Nanobody recognition of acetolactate synthase from Maritimibacter

The target, acetolactate synthase or possibly one domain of it: MLAAFAASLALPAVAQEEIALPSGSAVTYHDFIWGEPGPAGLTIRFRFLDPELPGRKDAEGVIDATEDTQYLCEFFALERIASTGPQPKQIVISISDRPVEFGEPDPDVTQIFEAYSYRDGTCIWEMF

The starting nanobody (VHH): EVQLVESGGRLVRTGGSLRLSCAASGFVFGIYTMGWFRQAPGKEREVVAAIKIRRDITTHASFVKGRFTISRDNAKNTVYLQMNSLKPEDTAVYYCAARVGVEGPGDDWYDYWGQGTQVTVSS

A model of the two together, with the target as the first chain:
């Protein structure tokens, strides 16, 4: 009697690239969204995960990640848009504590985002 | 639910000054950015100025740079628009808006809007 072994090949987990941030926090890159317009037109969105994000809220529920999102724009996003054909008018950097479906707000998910234009290797916070 | 209430709009002469106020009340949890927008009759709504609440980092539209200044008080939930050297082209309804950290499709990145306050600049 031959025992059939089913070798369940677990797909290798994609190695999460941890990115250390200026605040001392760390994020992993999750995905991007391309082609959905923003207020100034063509927009690319880079989405990151930080399971510890809720702990960064102050007493009013605000997370000040100004240096972190600037860093991700300049040192993660800019190099990745250099090879796109059409150049985006806006870059969005978002961080959430878990994956969230774009366009479907979930009040149980902690999220933040910032948006930038860019020039000469620098991300510029705009009035979007 | 956040409520935004603008005040201070009125009739002023060309060259005059005016200060608008926006008080945020209710459940103001999570507000990170506030801004001033304006809409003149027959025109699209346009951004005037914005501020990051925790950082006092501000930006102003080029058409108002040097004349208008956004600021906030120490209470964090009130922002102001100081408007100097007013021109007839500044005549509009001025709206306060607030953004939390949830981003979605399209161009509606501000989640809460006030009812507006009318500014009229006469020759």
């Amino acid at each position: 009697m031959l025992a059939a072994f089913a070798a369940s090949l677990a797909l290798p987990a994609v190695a999460q690239e941890e990115i250390a941030l200026p605040s001392g926090s760390a994020v992993t890159y999750h995905d991007f969204i391309w082609g959905e317009p923003g207020p100034a037109g063509l927009t690319i969105r880079f989405r990151f995960l930080d399971p510890e994000l809720p702990g960064r809220k102050d007493a009013e529920g605000v997370i000040d990640a100004t240096e972190d999102t600037q860093y991700l724009c300049e040192f993660f996003a800019l190099e990745r848009i250099a090879s796109t054909g059409p150049q985006p008018k806006q870059i969005v950097i978002s961080i959430s504590d878990r994956p969230v479906e774009f366009g479907e707000p979930d009040p149980d998910v902690t999220q933040i985002f910032e948006a930038y234009s860019y020039r000469d290797g620098t991300c510029i916070w705009e009035m979007f | 639910e956040v409520q935004l209430v603008e005040s201070g709009g009125r009739l002023v002469r060309t060259g005059g000054s005016l200060r608008l106020s926006c008080a945020a009340s209710g459940f103001v949890f999570g507000i990170y950015t506030m801004g001033w927008f304006r809409q003149a009759p027959g025109k699209e709504r346009e951004v005037v100025a914005a501020i990051k609440i925790r950082r006092d980092i501000t930006t102003h539209a080029s058409f108002v740079k040097g004349r208008f200044t956004i600021s906030r008080d120490n209470a964090k939930n009130t922002v102001y628009l100081q408007m100097n050297s007013l021109k007839p082209e500044d005549t509009a309804v001025y709206y306060c808006a607030a953004r939390v950290g949830v981003e979605g499709p399209g161009d509606d990145w501000y989640d809460y809007w006030g009812q507006g306050t009318q500014v009229t600049v006469s020759s």

The site includes an acidic stretch of the target (D58, E60, D64, E67), a strand surface bearing R45, V92 and Q111 to A115, neighbouring loops around P39 and F102, and the largely hydrophobic chain end, W125 to F128. In the starting complex, the binder's CDR1 and CDR2 loops meet the acidic stretch and target W125, while CDR3 lies across the strands and their neighbouring loops. Numbering is sequential along each chain and follows no antibody scheme.

All structures and outcomes here come from computation, with no experimental measurement behind them. Each variant is made from, and compared with, the baseline, meaning the best design so far.

Variant 1. G101->A with W109->L ranks far worse than the starting design. In CDR3, W109 lies against target P39, Q90, V92, F113, A115 and F128, whereas G101 only grazes target Q111 to F113. Leucine probably covers this broad, mostly nonpolar patch less well than an indole ring, but the variant cannot be placed reliably on the target, and the two effects cannot be separated.

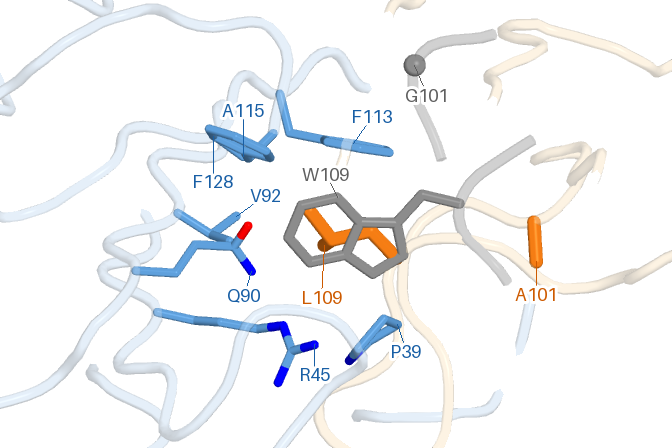
W109->L and G101->A near target P39, V92, F113 and F128, with old side chains gray, new ones orange and target residues blue. These views use one predicted model apiece and draw its polar contacts as dashes; a bond that most other predictions lack is treated as absent in the text.

Variant 2. Pairing T58->I with W109->L is expected to reduce affinity greatly. T58, in CDR2, makes only glancing contact with target W125, and again no dependable binding geometry emerges. Suspicion falls on the shared loss of tryptophan, although neither pair isolates it.

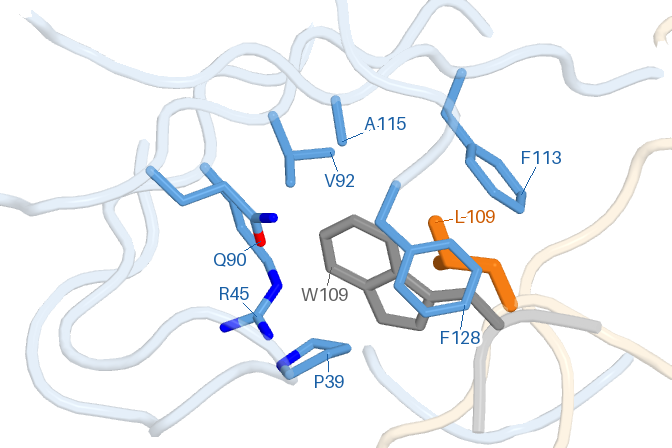
W109->L beside target P39, V92, F113 and F128.

Variant 3. R55->T ranks worse. This CDR2 arginine forms salt bridges with target D64 and E67 and rests against target T66, while threonine merely brushes target D64 and T66. A short, neutral side chain seems to lack both the reach and the charge that this acidic patch favors.

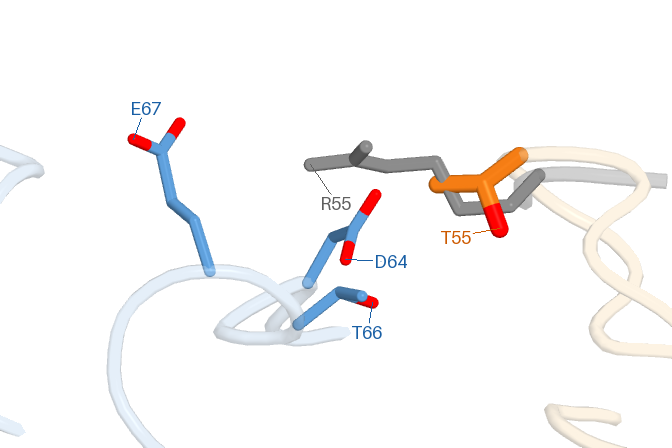
R55->T with target D64, T66 and E67.

Variant 4. Together, R54->H and D107->Y rank far worse. R54 in CDR2 pairs with target D58 and E60 and leans on target V62, while D107 in CDR3 hardly meets target G38 and P39. Histidine is shorter and mostly uncharged, so lost salt bridges are a plausible cause. The modelled complex is too uncertain to confirm this, and the bulky tyrosine may contribute.

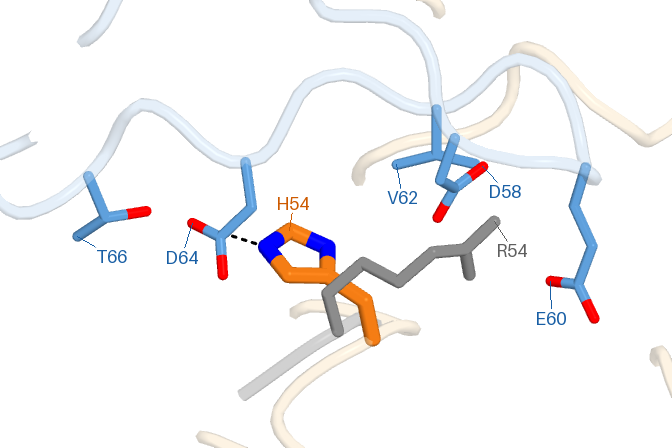
R54->H near target D58, E60 and V62.

Variant 5. W109->V alone is expected to reduce affinity sharply, and it leaves no trustworthy model of the complex. Here the loss belongs to a single position. Valine is hydrophobic but small, which suggests that spanning the target from P39 to F113 and F128 takes a broad side chain as well as a nonpolar one.

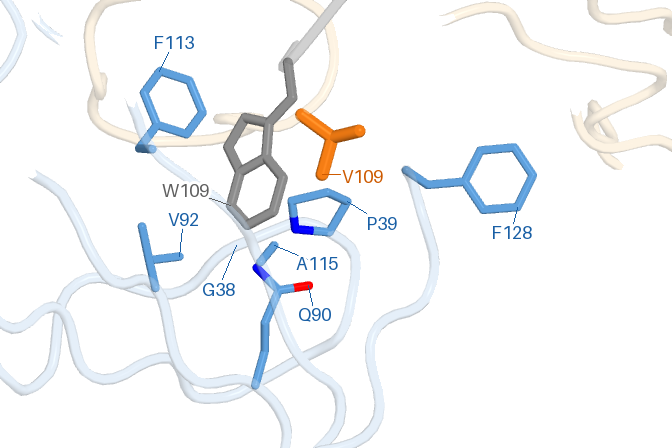
W109->V among target P39, Q90, V92, F113, A115 and F128.

Variant 6. E103->I leaves the ranking about level, and the starting design remains the baseline. The CDR3 glutamate forms a salt bridge with target R45 and lies against target V92 and F113, whereas isoleucine only skims target Q111 and F113. Binder R99 also loses its salt bridge to target E114. New packing, of binder Y32 on target D64 and binder V102 on target I63, may offset these losses.

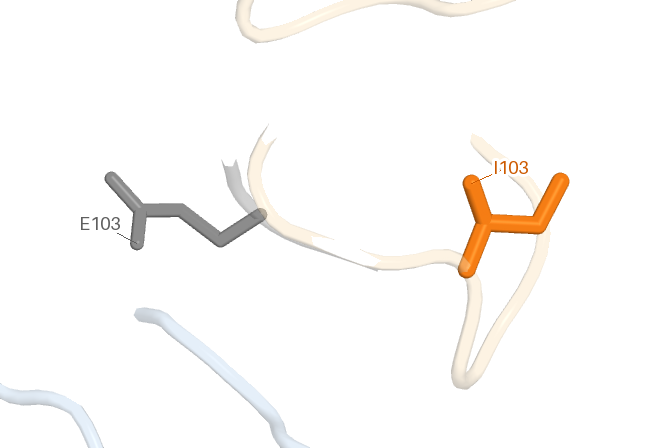
E103->I, with the old binder laid onto the new pose.

Variant 7. The combination of G101->N and W109->L ranks far worse, with no reliable placement of the binder. The glycine had little contact to lose, while the tryptophan covered the patch around target V92 and F113. Given variant 5, removing that ring could be explanation enough, so little is learned about asparagine.

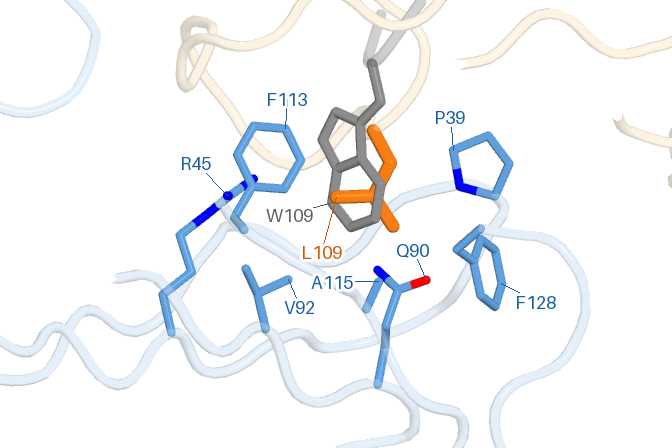
W109->L with target P39, V92, F113 and A115.

Variant 8. D107->N is expected to enhance affinity and enters the baseline. Where aspartate scarcely reached target G38 and P39, asparagine settles against that glycine, and binder E103 gains contact with target F102. Removing a negative charge while keeping nearly the same shape may let CDR3 sit closer to an acidic target.

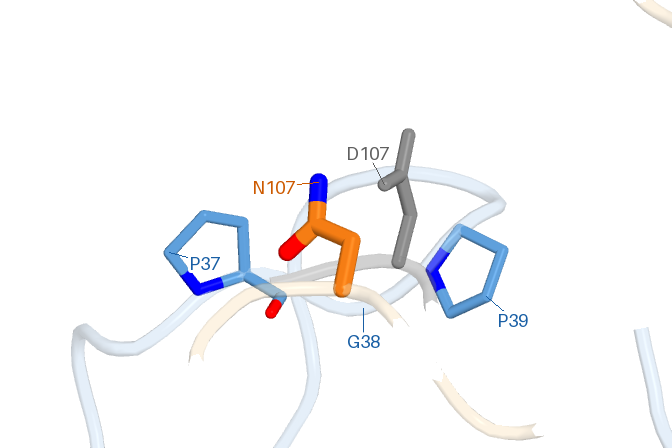
D107->N beside target P37, G38 and P39.

Variant 9. With G30->S and G104->T, the design ranks better, and both substitutions are carried forward. In CDR1, serine gives up the glycine's backbone hydrogen bond to target E60 and finds no lasting partner. In CDR3, threonine trades a faint contact with target G103 for one with target P105. These contacts do not explain the gain.

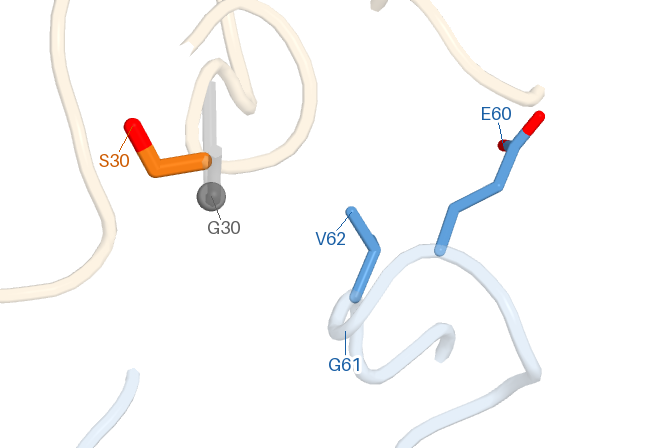
G30->S near target E60, G61 and V62.

Variant 10. G101->S plus G106->P ranks far worse. The binder shifts, and its residue 101 exchanges a backbone hydrogen bond with target F113 for bonds to the backbone of target G61 and I63, along with packing on target V62. Proline just grazes target F113, where glycine had no stable contact, and binder T59 leaves target F128. Proline's restricted backbone may distort CDR3, though neither substitution is tested alone.

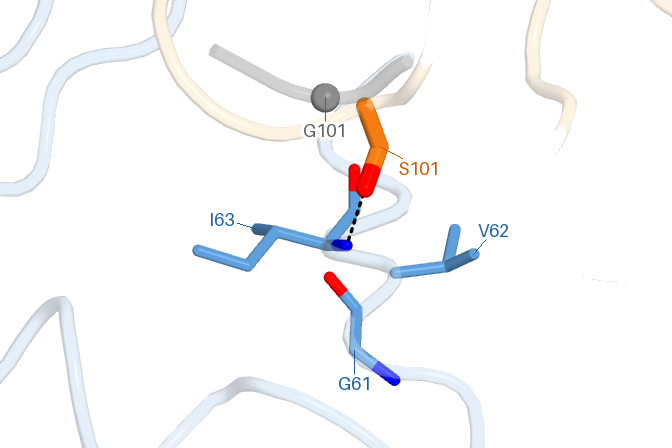
G101->S with target G61, V62 and I63, the old binder laid onto the new pose.

Variant 11. G101->S, now with P105->D, is expected to enhance affinity, and the pair joins the baseline. Serine again meets target V62 and the backbone of target I63. The proline rested on target F102 and G103. Aspartate forms a salt bridge with target R45, lies against target F102 and F113, and hydrogen-bonds through its backbone to target G103 and Q111. Unlike proline, it offers both a charge and a backbone NH, which plausibly helps. Binder Y32 also gains hydrogen bonds to target D64 and T66, while binder R99 loses its salt bridge to target E114. The credit belongs to the pair, but serine at 101 is evidently tolerable.

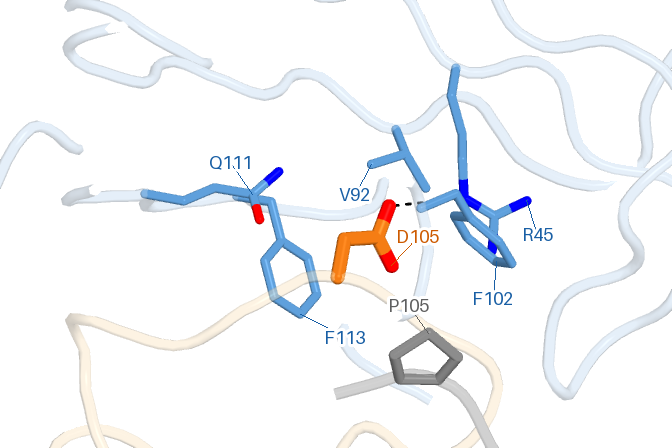
P105->D with target R45, F102, Q111 and F113, the old binder laid onto the new pose.

Variant 12. V102->L with G106->A ranks worse. Valine sits against target I63 and T110, whereas the longer leucine moves to target Q111 and I112. Alanine loses the glycine's light contacts around target R45 and F102, and binder Y32 loses its hydrogen bonds to target D64 and T66. Extra bulk at either CDR3 position may unsettle the fit.

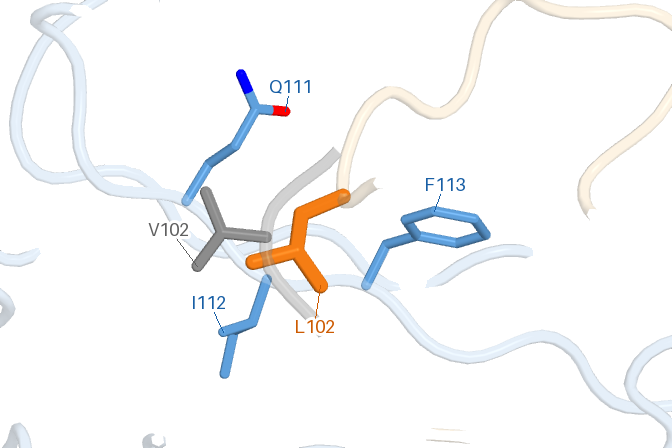
V102->L with target Q111, I112 and F113, the old binder laid onto the new pose.

Variant 13. D105->V is expected to reduce affinity greatly. Valine holds no consistent contact, so the salt bridge to target R45, the packing on target F102 and F113, and the backbone hydrogen bonds all disappear. Binder Y32 also lets go of target D64 and T66. Despite its aromatic neighbours, position 105 appears to rely on the carboxylate to anchor this arrangement of CDR3.

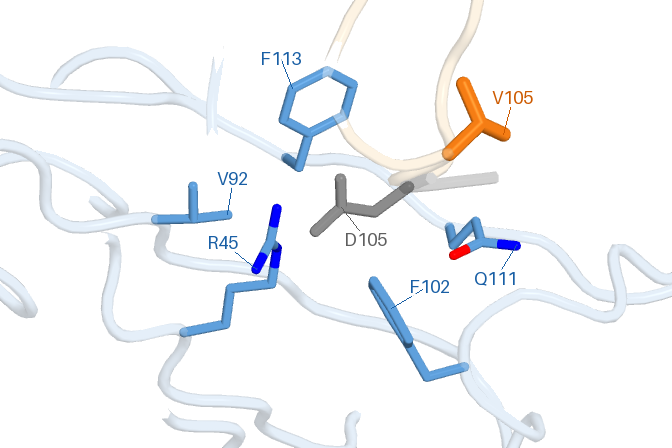
D105->V among target R45, V92, F102, Q111 and F113.

Variant 14. Introducing S101->Y and E103->F makes the design rank far worse. Tyrosine lies against target I63 and I112 but lacks serine's hydrogen bond. Phenylalanine moves to target P105 and D106, giving up glutamate's backbone bond to target Q111 and its contact with target F113. The new aromatic packing seems a poor exchange for these hydrogen bonds, though either substitution could dominate.

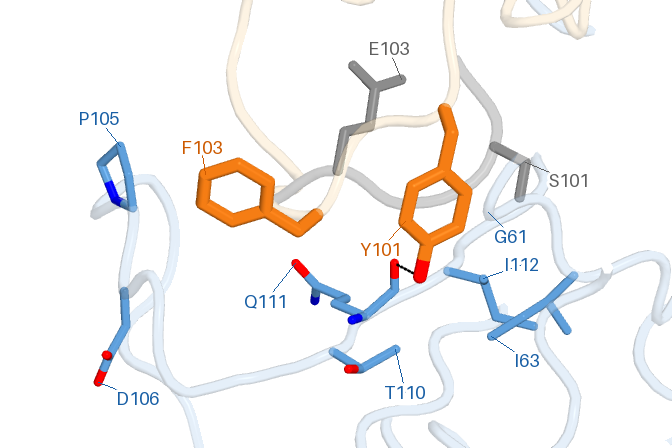
S101->Y and E103->F near target I63, P105, D106, Q111 and I112.

Variant 15. R55->H is expected to reduce affinity by a wide margin. Histidine still touches and hydrogen-bonds to target D64 and T66, but the salt bridges to target D64 and E67 are gone, and binder D105 slips off target F102. Taken with the threonine in variant 3, this suggests that polarity alone cannot replace arginine's long, charged side chain.

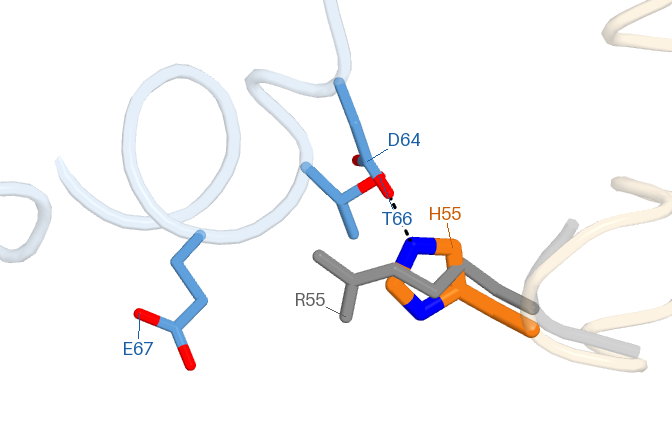
R55->H beside target D64, T66 and E67.

Variant 16. R99->F combined with G106->M ranks far worse. In CDR3, R99 hydrogen-bonds to the backbone of target F113 and rests on target M127, while G106 lightly touches target R45, F102 and G103. A phenyl ring cannot donate that bond, and methionine may crowd the loop. Both ideas remain conjecture, because the variant's position on the target is uncertain.

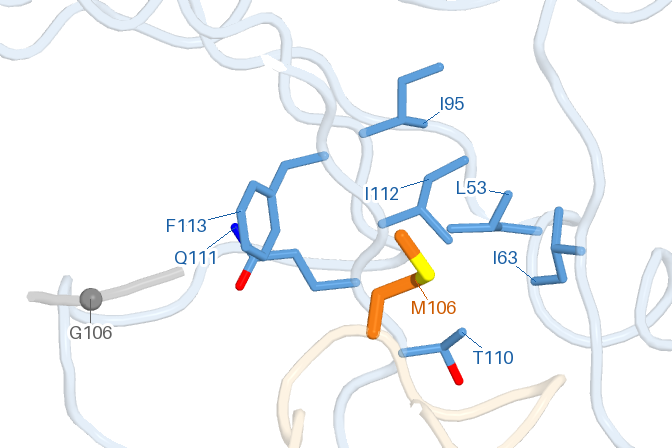
G106->M with target I63, T110, Q111, I112 and F113, the variant laid onto the earlier design's pose.

The best design overall is variant 11, which carries G30->S, G101->S, G104->T, P105->D and D107->N. It ranks far better than the start, and its interface is predicted with confidence.

Its sequence: EVQLVESGGRLVRTGGSLRLSCAASGFVFSIYTMGWFRQAPGKEREVVAAIKIRRDITTHASFVKGRFTISRDNAKNTVYLQMNSLKPEDTAVYYCAARVSVETDGNDWYDYWGQGTQVTVSS

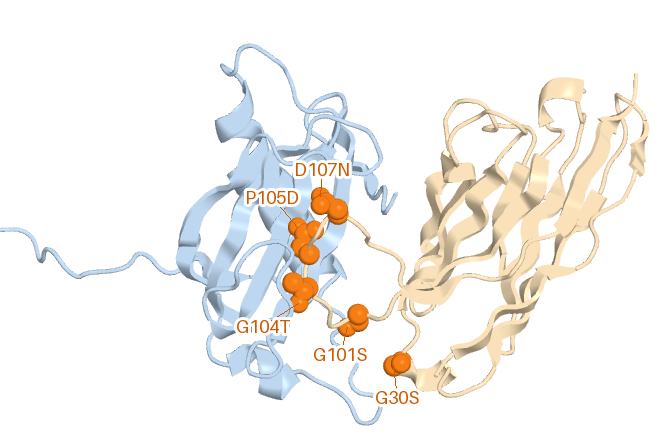
The whole final complex, with the target pale blue, the binder pale orange and the side chains that differ from the start as orange spheres.

The predictions favor a binder that combines a broad aromatic anchor with locally matched charges. Binder W109 covers the hydrophobic patch around target V92, F113 and F128, binder R55 pairs with target D64 and E67, and binder D105 pairs with target R45. Single substitutions support all three. The final model also sets binder R54 against target D58 and E60, binder K52 against target E114, and binder Y32 and R99 in hydrogen bonds, though none of these is tested alone.

Elsewhere in CDR3, the predictions favor neutral asparagine over aspartate at 107 and, on the weaker evidence of paired substitutions, a small polar serine at 101, valine at 102 and glycine at 106. They argue against shrinking W109, removing the charge from R55 or D105 and, less certainly, adding bulk at binder positions 101 to 103 or 106.